The starting design was a 65-residue helical minibinder directed at the ATP-binding protein of a bacterial ABC transporter. Every structure described here was modelled, and every verdict on binding was calculated rather than measured.

Target sequence: MLNLSAINVDLAGNRILRDVNASFESSKTIGIVGRNGAGKTTLLRTIMGLTKIKSGKIAFDGADLTAMPGHKRAALKVGYAPEDRVIFPTMTVAENLNLPCEVQGQSKSDIAARIQTVLKVVPQLEPMLGRSGSALSGGQGKMVALARAIMVGTRLLMLDEPFQGLAPKLARDYTEALGRLKELQPDLCVVITESNVKLLGDIPDQIWTIERGSITLN

Starting design: MTVEDLYEQMEKSKNNRDKLVENLEKAVIYFLYDLGEYFDEDYEEEIKQLEEIIKKAKKMLEERQ

This is the structural model for those sequences.
Amino acid sequence: MLNLSAINVDLAGNRILRDVNASFESSKTIGIVGRNGAGKTTLLRTIMGLTKIKSGKIAFDGADLTAMPGHKRAALKVGYAPEDRVIFPTMTVAENLNLPCEVQGQSKSDIAARIQTVLKVVPQLEPMLGRSGSALSGGQGKMVALARAIMVGTRLLMLDEPFQGLAPKLARDYTEALGRLKELQPDLCVVITESNVKLLGDIPDQIWTIERGSITLN
Amino acid sequence: MTVEDLYEQMEKSKNNRDKLVENLEKAVIYFLYDLGEYFDEDYEEEIKQLEEIIKKAKKMLEERQ
């Protein structure tokens, strides 16, 4: 369970998040809907420890994350796929997938087992594991970024506007992957941001609206 | 933090395993989550530099077994 209590965040002297209070339960898929500039990306980056808070508290499964550096939050089994799909171009798909786990110090055998689980979620990646990142289409890169976040995101997975700009085929593939993930990891909390509620379809269990840095449950 | 900052930290830490691991973690987090947030259209040079730094650090860690 993720708990945000009275979170305020300033960027460049501007208040971007304003008294944010929210609870995201384990096993739930949470939609966060708001226009560009409403604070969606800042909220996810704040949870990841990539943005300093002005005030408030972040708790995850009873652990206080508030002062924890972002590079240590990944060890808490939190995965994040930002809106931009940044794939290392000279590394293979497999190398890109493994990297967050390797940085955490996971053994090669644990990583290999995790890869097999993630390939059940995103089976289209199996024939391209040896392909370099530079040889991927934009849609393939999107699926790799999802799989990479899933590699470490066994308790919380956060996806920033994953459906924005996706061709219908890729959107279906992405949705099917999330469905398989829910079946394989039923306790996982998934947070998805989007600018348009219609992009989420029936995926979320709850929808929150964010507007001008304030969040409310629908 | 910039790619130049990460490069300097990695070079300064190459003889201290714990510090090298910490800086590798920071570099990977910067790549995965920060680089796209603040880049303009053309950050290919930054990605290449970061990729090289990460590969070098991984090799050093493997050799220090």
């Amino acid at each position: 369970m993720l708990n945000l209590s009275a979170i305020n965040v300033d960027l460049a002297g501007n208040r971007i998040l304003r008294d944010v209070n929210a609870s995201f339960e384990s096993s739930k898929t949470i939609g966060i809907v708001g226009r560009n500039g409403a604070g969606k990306t800042t909220l996810l980056r704040t949870i990841m420890g990539l943005t300093k808070i002005k005030s408030g508290k972040i708790a995850f499964d009873g652990a206080d994350l508030t002062a924890m550096p972002g590079h240590k939050r990944a060890a808490l089994k939190v995965g994040y796929a930002p809106e931009d799909r940044v794939i290392f171009p000279t590394m293979t798909v497999a190398e890109n997938l493994n990297l967050p786990c390797e940085v955490q110090g996971q053994s090669k055998s644990d990583i290999a087992a995790r890869i097999q689980t993630v390939l059940k979620v995103v089976p289209q990646l199996e024939p391209m594991l040896g392909r370099s990142g530079s040889a991927l289409s934009g849609g393939q890169g999107k699926m790799v970024a999802l799989a990479r976040a899933i590699m470490v995101g066994t308790r919380l997975l956060m996806l920033d506007e994953p459906f924005q700009g996706l061709a219908p085929k890729l959107a279906r593939d992405y949705t099917e992957a999330l469905g398989r993930l829910k079946e394989l990891q039923p306790d996982l909390c998934v947070v998805i941001t989007e600018s348009n509620v219609k992009l989420l379809g029936d995926i979320p269990d709850q929808i929150w609206t964010i507007e001008r840095g304030s969040i409310t449950l629908n | 933090m910039t790619v130049e900052d990460l490069y300097e930290q990695m070079e300064k830490s190459k003889n201290n395993r714990d510090k090298l691991v910490e800086n590798l973690e920071k570099a990977v987090i910067y790549f995965l989550y920060d680089l796209g947030e603040y880049f303009d259209e053309d950050y290919e040079e930054e990605i290449k530099q970061l990729e090289e730094i990460i590969k070098k650090a991984k090799k050093m860690l493997e050799e220090r077994q």

The binder met the target with its second and third helices. Along helix 2, Leu24, Val28, Phe31 and Leu32 covered a largely nonpolar patch that included the target's Val86, Phe88, Leu99, Pro100 and Val103. The binder's Glu25, Lys26 and Ile29 surrounded target His71, while its Tyr33 and Asp34 engaged the region around target Arg45. Helix 3 ran past the target loop from Phe88 to Met91 and ended its contacts with a salt bridge from binder Lys58 to target Glu102.

Each mutant was compared with the parent, meaning the best design up to that point. Substitutions always refer to the binder.

## Mutant 1: Leu24Phe + Ile54Arg

Leu24, in helix 2, rested on the target's Val103, and Ile54, in helix 3, lay against its Phe88 and Leu99. Predicted affinity decreased sharply, and the mutant could not be placed on the target with confidence. A larger ring may have crowded the first site, or a charge may have been costly on the nonpolar second site, but the two effects were not separated.

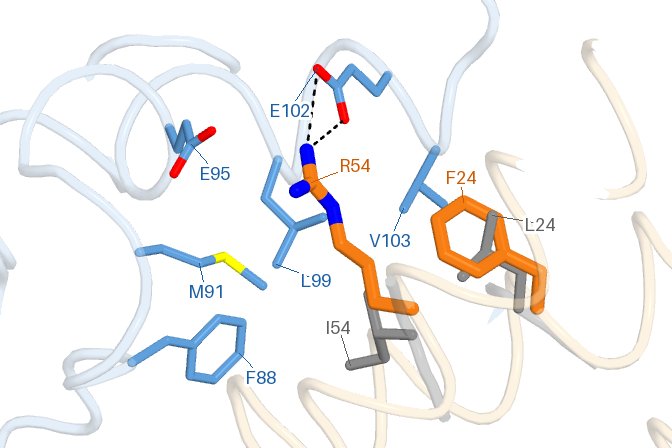
Leu24Phe and Ile54Arg near target Phe88, Leu99 and Val103, with old side chains in gray, new ones in orange and target residues in blue. These views use one predicted model apiece and draw its polar contacts as dashes; a bond that most other predictions lack is treated as absent in the text.

## Mutant 2: Lys26Met + Tyr38Thr

Both positions lay in helix 2, where Lys26 leaned on the target's His71 and Tyr38 only grazed its Arg45. The mutant scored below the parent and gave no reliable binding geometry. The loss of a positive charge or of an aromatic ring could have been responsible, though the modest original contacts explained little.

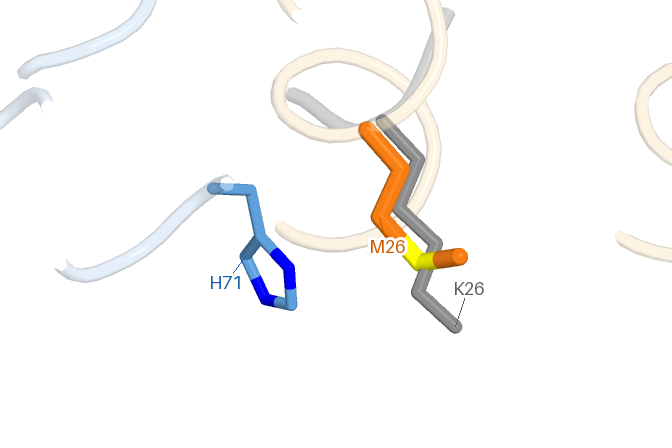
Lys26Met beside target His71.

## Mutant 3: Glu22Ser + Leu32Ala + Leu50Arg + Lys55Glu

Leu32 sat against the target's Pro100 and Arg148, and Lys55 hydrogen-bonded to its Thr90 while touching Met91. Glu22 and Leu50 merely brushed target His71 and Phe88, respectively. The combination was predicted to be very harmful, leaving the binder's position uncertain. Alanine may have left a hollow in the middle of the interface, although three accompanying changes of charge offered other explanations.

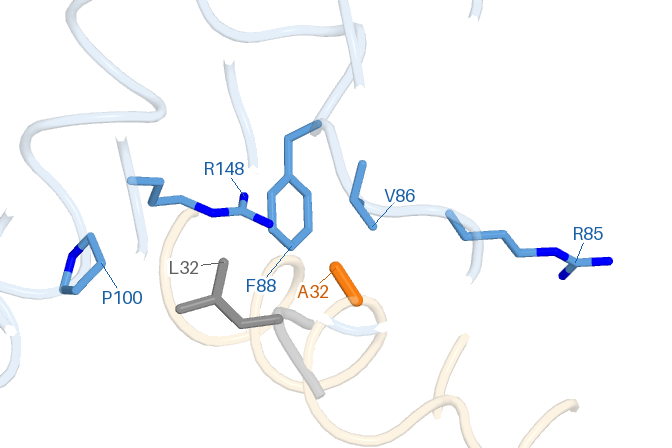
Leu32Ala among target Val86, Phe88, Pro100 and Arg148.

## Mutant 4: Leu24Phe + Phe31Trp + Glu37Ser + Glu51Ile

Leu24 touched target Val103, Phe31 covered target Val86, Ile87 and Phe88, and Glu37 lay against target Arg45. Glu51, in helix 3, hydrogen-bonded to the target's Thr90 and to the backbone of its Thr90 and Met91. This mutant scored far below the parent, and no convincing complex emerged. Two enlarged side chains and the removal of a hydrogen-bonding carboxylate were all plausible causes.

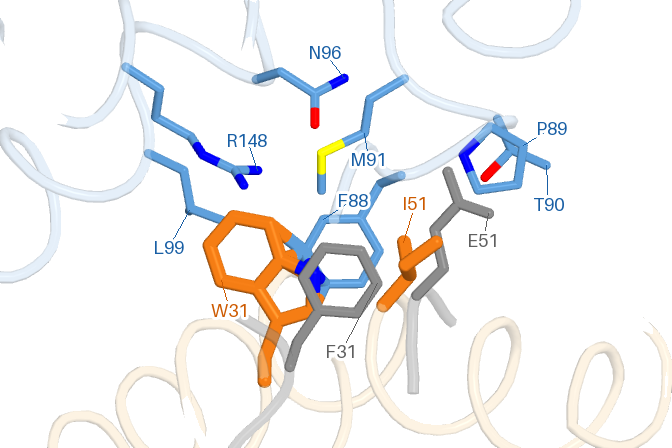
Glu51Ile and Phe31Trp around target Phe88, Pro89, Thr90 and Met91.

## Mutant 5: Ile29Val

Ile29 projected from helix 2 onto the target's His71. Shortening it by one carbon was predicted to be harmless, but brought no gain, and the parent was kept. Valine still reached the histidine, which suggested that the extra carbon had contributed little.

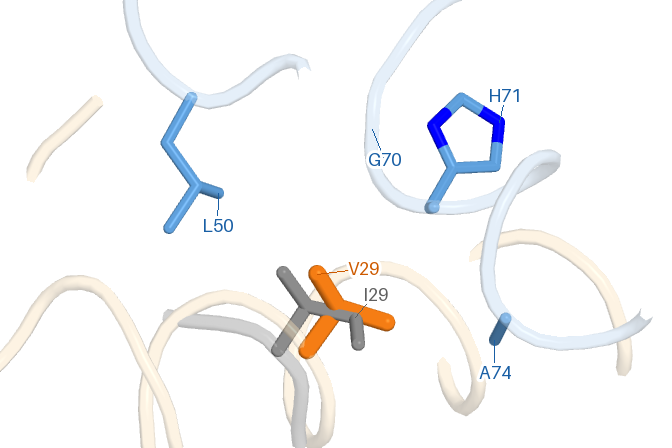
Ile29Val near target Leu50, Gly70 and His71.

## Mutant 6: Glu22Asn + Leu24Pro + Glu37Gln + Lys58Arg

Glu22 skimmed target His71, Leu24 met target Val103, Glu37 adjoined target Arg45, and Lys58 paired with target Glu102. A large decrease in predicted affinity followed, with no dependable placement of the binder. Proline was the natural suspect, since it lacks the amide hydrogen needed within a helix and could have distorted helix 2. It was not tested alone.

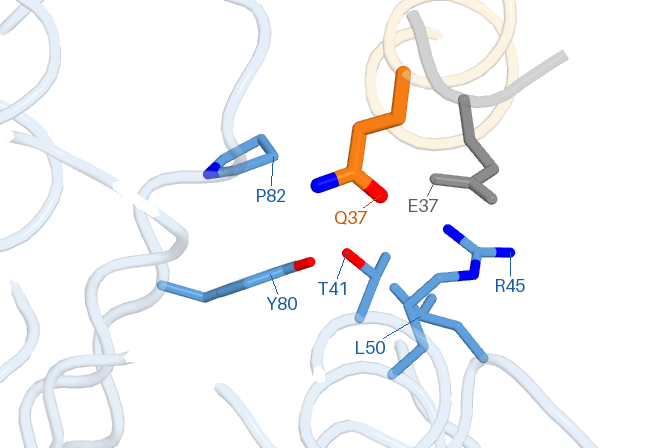
Glu37Gln near target Arg45, with the mutant superimposed on the parent's pose.

## Mutant 7: Glu25Gln + Tyr30Phe + Gly36Arg + Lys55Ile

Glu25 formed a salt bridge with the target's Lys72 and touched its His71 and Val103. Tyr30 had no steady partner, Gly36 scarcely reached target Asp84, and Lys55 contacted target Thr90 and Met91. Predicted affinity increased, and all four substitutions passed into a new parent.

Arg36 now formed a salt bridge with Asp84, a carboxylate that glycine had no side chain to engage. Gln25 kept both packing contacts and exchanged its salt bridge for a hydrogen bond to the backbone of Val103, which an amide can donate and a carboxylate cannot. Ile55 gave up the hydrogen bond to Thr90 but stayed against the nonpolar Met91, while Phe30 remained out of contact. The new polar interactions probably helped, although no single substitution could be credited.

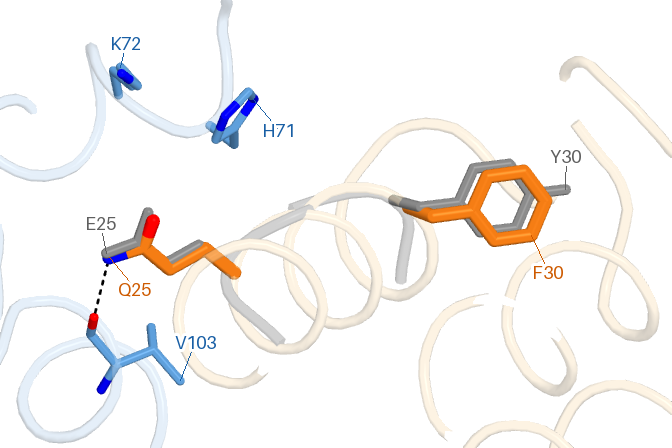
Glu25Gln and Tyr30Phe, shown with target His71, Lys72 and Val103.

## Mutant 8: Ile29His + Leu35Val

Ile29 touched only the target's His71, and Leu35, further along helix 2, made no lasting contact. The pair was predicted to be helpful and was carried forward.

His29 hydrogen-bonded to the backbone of target Met48 and Gly70 and nestled against Leu50, Gly70 and His71. Its imidazole apparently satisfied polar groups that neither isoleucine nor valine could use. Val35 reached target Val86, so either substitution might have contributed. Elsewhere, the binder's Glu22 gained a hydrogen bond to target His71, while its Phe31 and Ile54 lost touch with target Ile87 and Leu99, respectively.

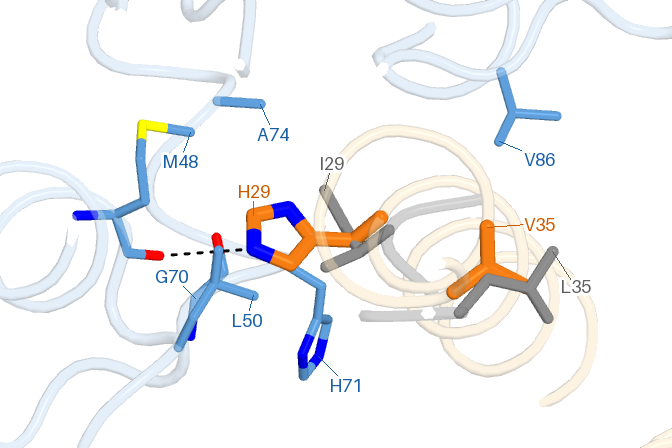
Ile29His and Leu35Val with target Met48, Leu50, Gly70, His71 and Val86.

## Mutant 9: Tyr33Met

Tyr33, in helix 2, was surrounded by the target's Met48, Leu50, Tyr80 and Pro82, and its backbone hydrogen-bonded to target Arg45. The mutant scored far below the parent. Methionine retained the first three contacts but lost Pro82 and the hydrogen bond, and a few nonpolar contacts gained elsewhere did not compensate. The broad, rigid ring probably filled this site and held the backbone in place better than a flexible chain could.

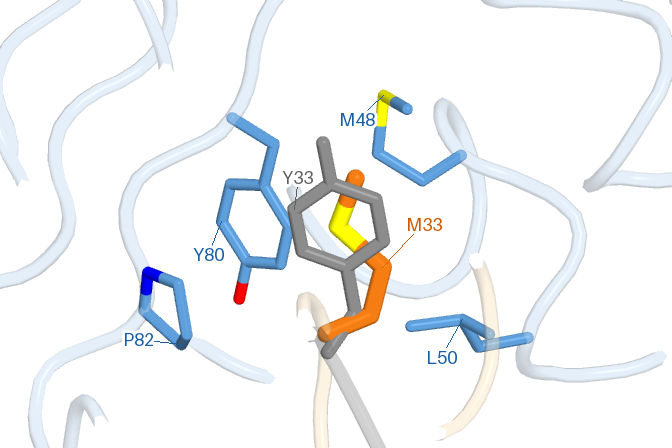
Tyr33Met among target Met48, Leu50, Tyr80 and Pro82.

## Mutant 10: Tyr43Ala

Tyr43 lay in the loop between helices 2 and 3, with no consistent contact with the target. Predicted affinity increased, and this mutant became the parent. Alanine made no contact either, so the interface offered no explanation. An effect on the loop's conformation was one possibility.

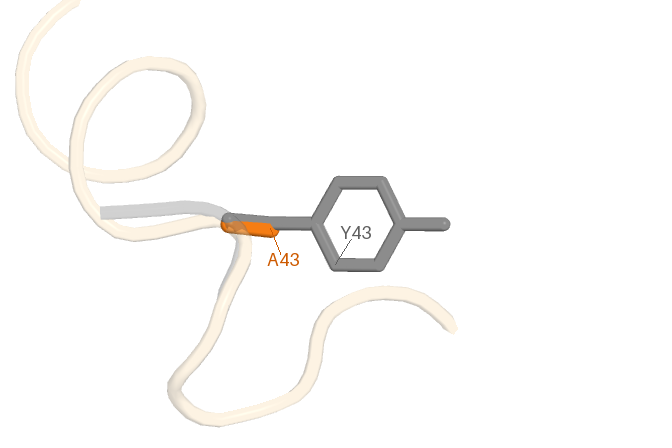
Tyr43Ala, with no target residue close enough to draw.

## Mutant 11: Lys26Gln + Glu41Asp

Lys26 rested against target His71, while Glu41 sat in the binder's loop without a steady partner. Together the substitutions were predicted to be harmful. Gln26 still touched His71, Asp41 stayed clear, and the binder's Gln25 even gained a hydrogen bond to target Lys72, so the contacts did not account for the decrease. Both mutants that neutralized Lys26 scored below their parents, hinting that its charge mattered, but each carried a second substitution.

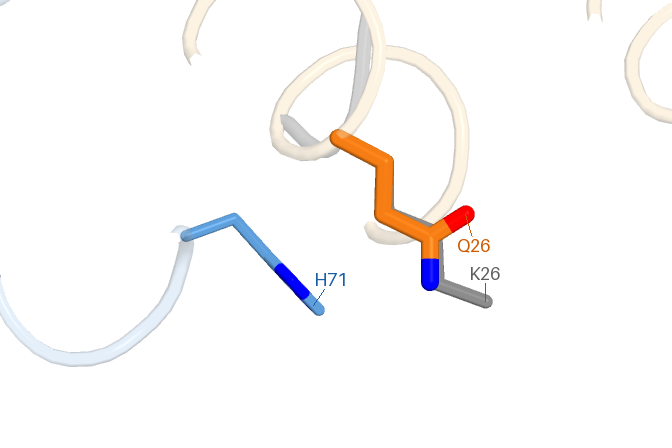
Lys26Gln beside target His71.

## Mutant 12: Asp18Glu + Leu32Ile

Asp18, early in helix 2, stood apart from the target, whereas Leu32 met its Pro100 and Arg148. The mutant scored level with the parent and was not retained. Glu18 found no partner, and Ile32 kept both contacts while adding target Phe88. The site seemed to accept either shape of a nonpolar side chain of this size.

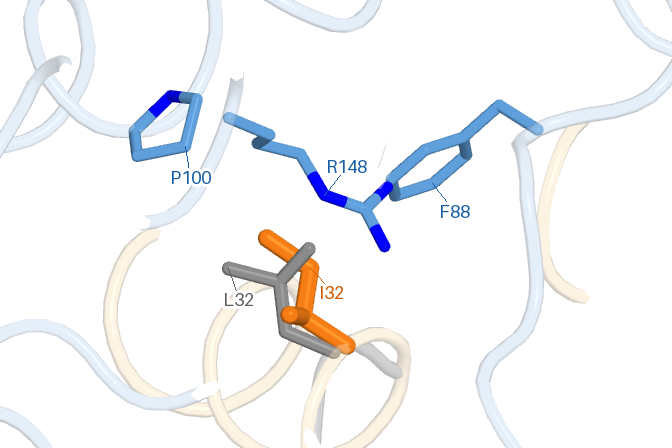
Leu32Ile among target Phe88, Pro100 and Arg148.

## Mutant 13: Glu51Ile

Glu51 lay along the target loop from Phe88 to Met91, hydrogen-bonding to Thr90 and to the backbone of Thr90 and Met91. Replacing it alone decreased predicted affinity greatly, and the model no longer settled on a trustworthy pose. A carboxylate is well suited to accepting hydrogen bonds from a threonine hydroxyl and exposed backbone amides, and isoleucine would have left those groups unsatisfied. This substitution might have been enough to explain the result for mutant 4.

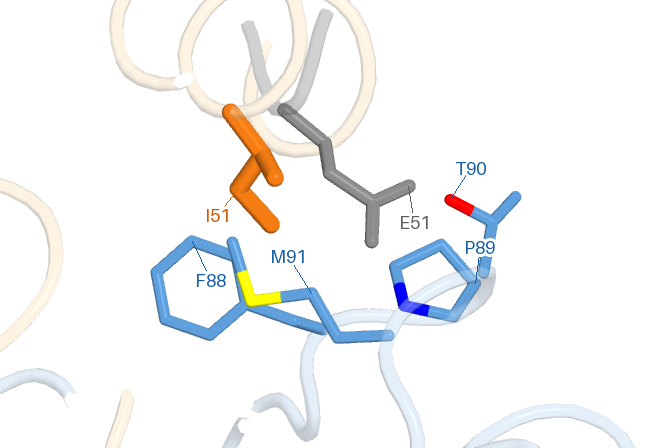
Glu51Ile by target Phe88, Pro89, Thr90 and Met91, with the mutant superimposed on the parent's pose.

## Mutant 14: Arg17Pro + Leu32Ile

Arg17, near the start of helix 2, had no regular contact with the target, and Leu32 lay against target Pro100 and Arg148. Predicted affinity was essentially unchanged, so the parent stood. Ile32 again added target Phe88, while the binder's His29 lost its hydrogen bond to target Gly70. Pro17 made no contact and was probably tolerated because a helix accommodates proline more easily near its beginning.

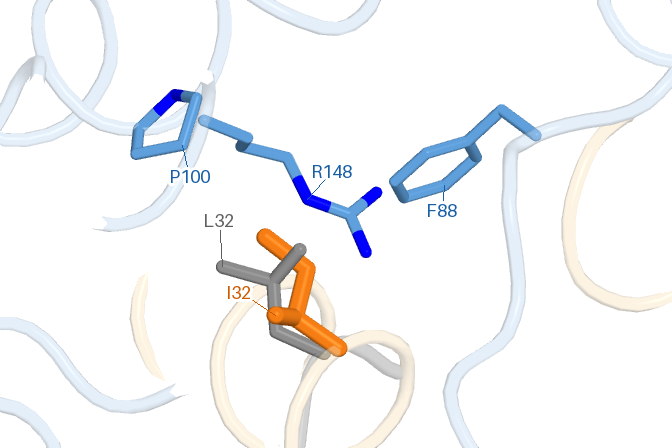
Leu32Ile with target Phe88, Pro100 and Arg148.

## Mutant 15: Ile53Met

Ile53 belonged to helix 3 but did not steadily touch the target. The substitution was predicted to be harmless, without benefit, and was set aside. Methionine also stayed out of the interface, presumably serving as an equivalent nonpolar residue within the binder.

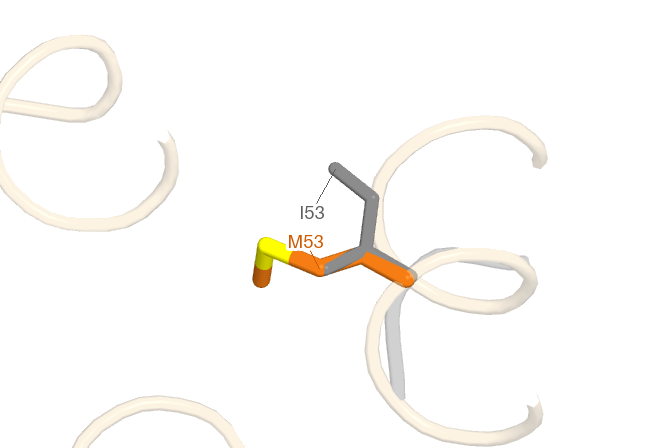
Ile53Met, with no target residue within drawing range.

## Mutant 16: Gln9Met

Gln9 sat in helix 1, outside the binding face. The mutant scored above the parent and replaced it. Met9 did not reach the target, but the binder's Gln25 gained a hydrogen bond to target Lys72. Methionine may have altered the packing between the binder's helices. The same bond had appeared in mutant 11 without a net benefit, however, so the cause remained uncertain.

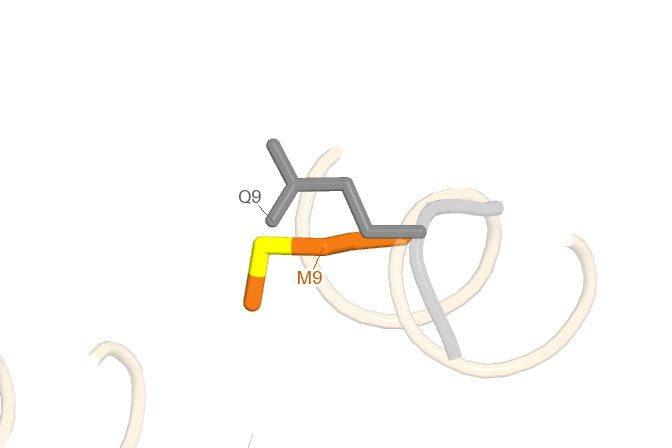
Gln9Met, with no target residue nearby to show.

## Mutant 17: Leu32Ile

Leu32, still in contact with the target's Pro100 and Arg148, was this time replaced on its own. Predicted affinity hardly moved, and leucine was kept. Isoleucine held on to Arg148 and traded Pro100 for target Phe88, apparently exchanging one nonpolar contact for another of similar worth.

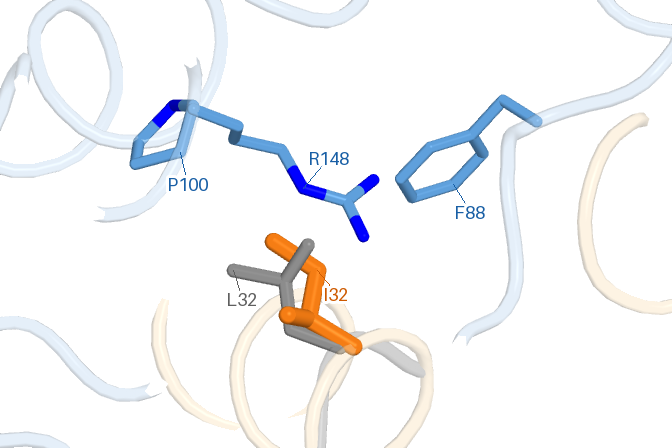
Leu32Ile beside target Phe88, Pro100 and Arg148.

## Mutant 18: Lys19Ala

Lys19, early in helix 2, had no persistent partner on the target. The mutant scored about the same as the parent and was not adopted. Alanine likewise made no contact, consistent with a position that played little part in recognition.

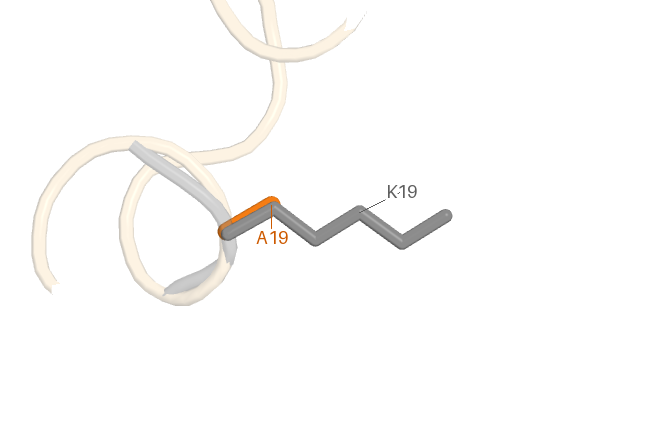
Lys19Ala, with no target residue near enough to include.

## The final design and the target's preferences

The best design was mutant 16, which carried Gln9Met + Glu25Gln + Ile29His + Tyr30Phe + Leu35Val + Gly36Arg + Tyr43Ala + Lys55Ile. Its predicted affinity was far above that of the starting design, and its interface was modelled with confidence.

Final design: MTVEDLYEMMEKSKNNRDKLVENLQKAVHFFLYDVREYFDEDAEEEIKQLEEIIIKAKKMLEERQ

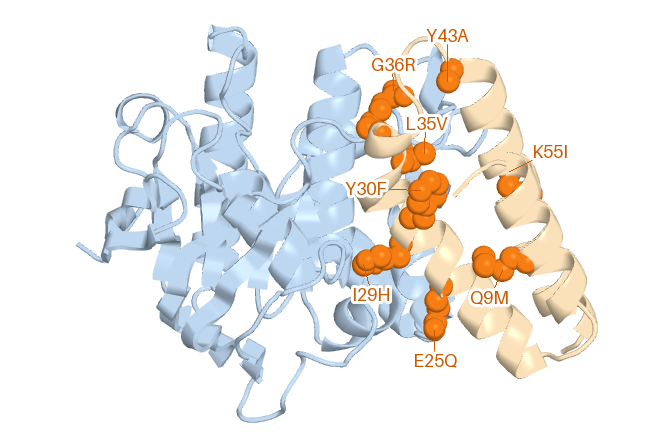
The final complex, with the target in pale blue, the binder in pale orange and side chains that differ from the start as orange spheres.

The predictions most clearly favored two binder residues present from the start: a carboxylate at 51 to accept hydrogen bonds from the target's Thr90 and Met91, and tyrosine at 33 to fill the site formed by its Met48, Leu50, Tyr80 and Pro82. Between them, nonpolar binder residues at 24, 28, 31, 32 and 54 covered the target surface around Phe88, Leu99, Pro100 and Val103, with leucine and isoleucine serving equally at 32.

Around this core, the favored designs placed histidine at 29 against the target backbone, glutamine at 25 between target Lys72 and Val103, and arginine at 36 opposite target Asp84. Their Val35 and Ile55 met target Val86 and Met91. All of these arrived in groups, so their individual worth was unresolved. The binder's Asp34 and Lys58 kept their salt bridges to target Arg45 and Glu102, while its Met9 and Ala43 were favored without touching the target.

The predictions argued most strongly against isoleucine at 51 and methionine at 33. With less certainty, because the evidence came from combined substitutions, they also disfavored enlarging Leu24 or Phe31, shrinking Leu32, putting a charge at 54, neutralizing Lys26 or placing proline within the binding stretch of helix 2.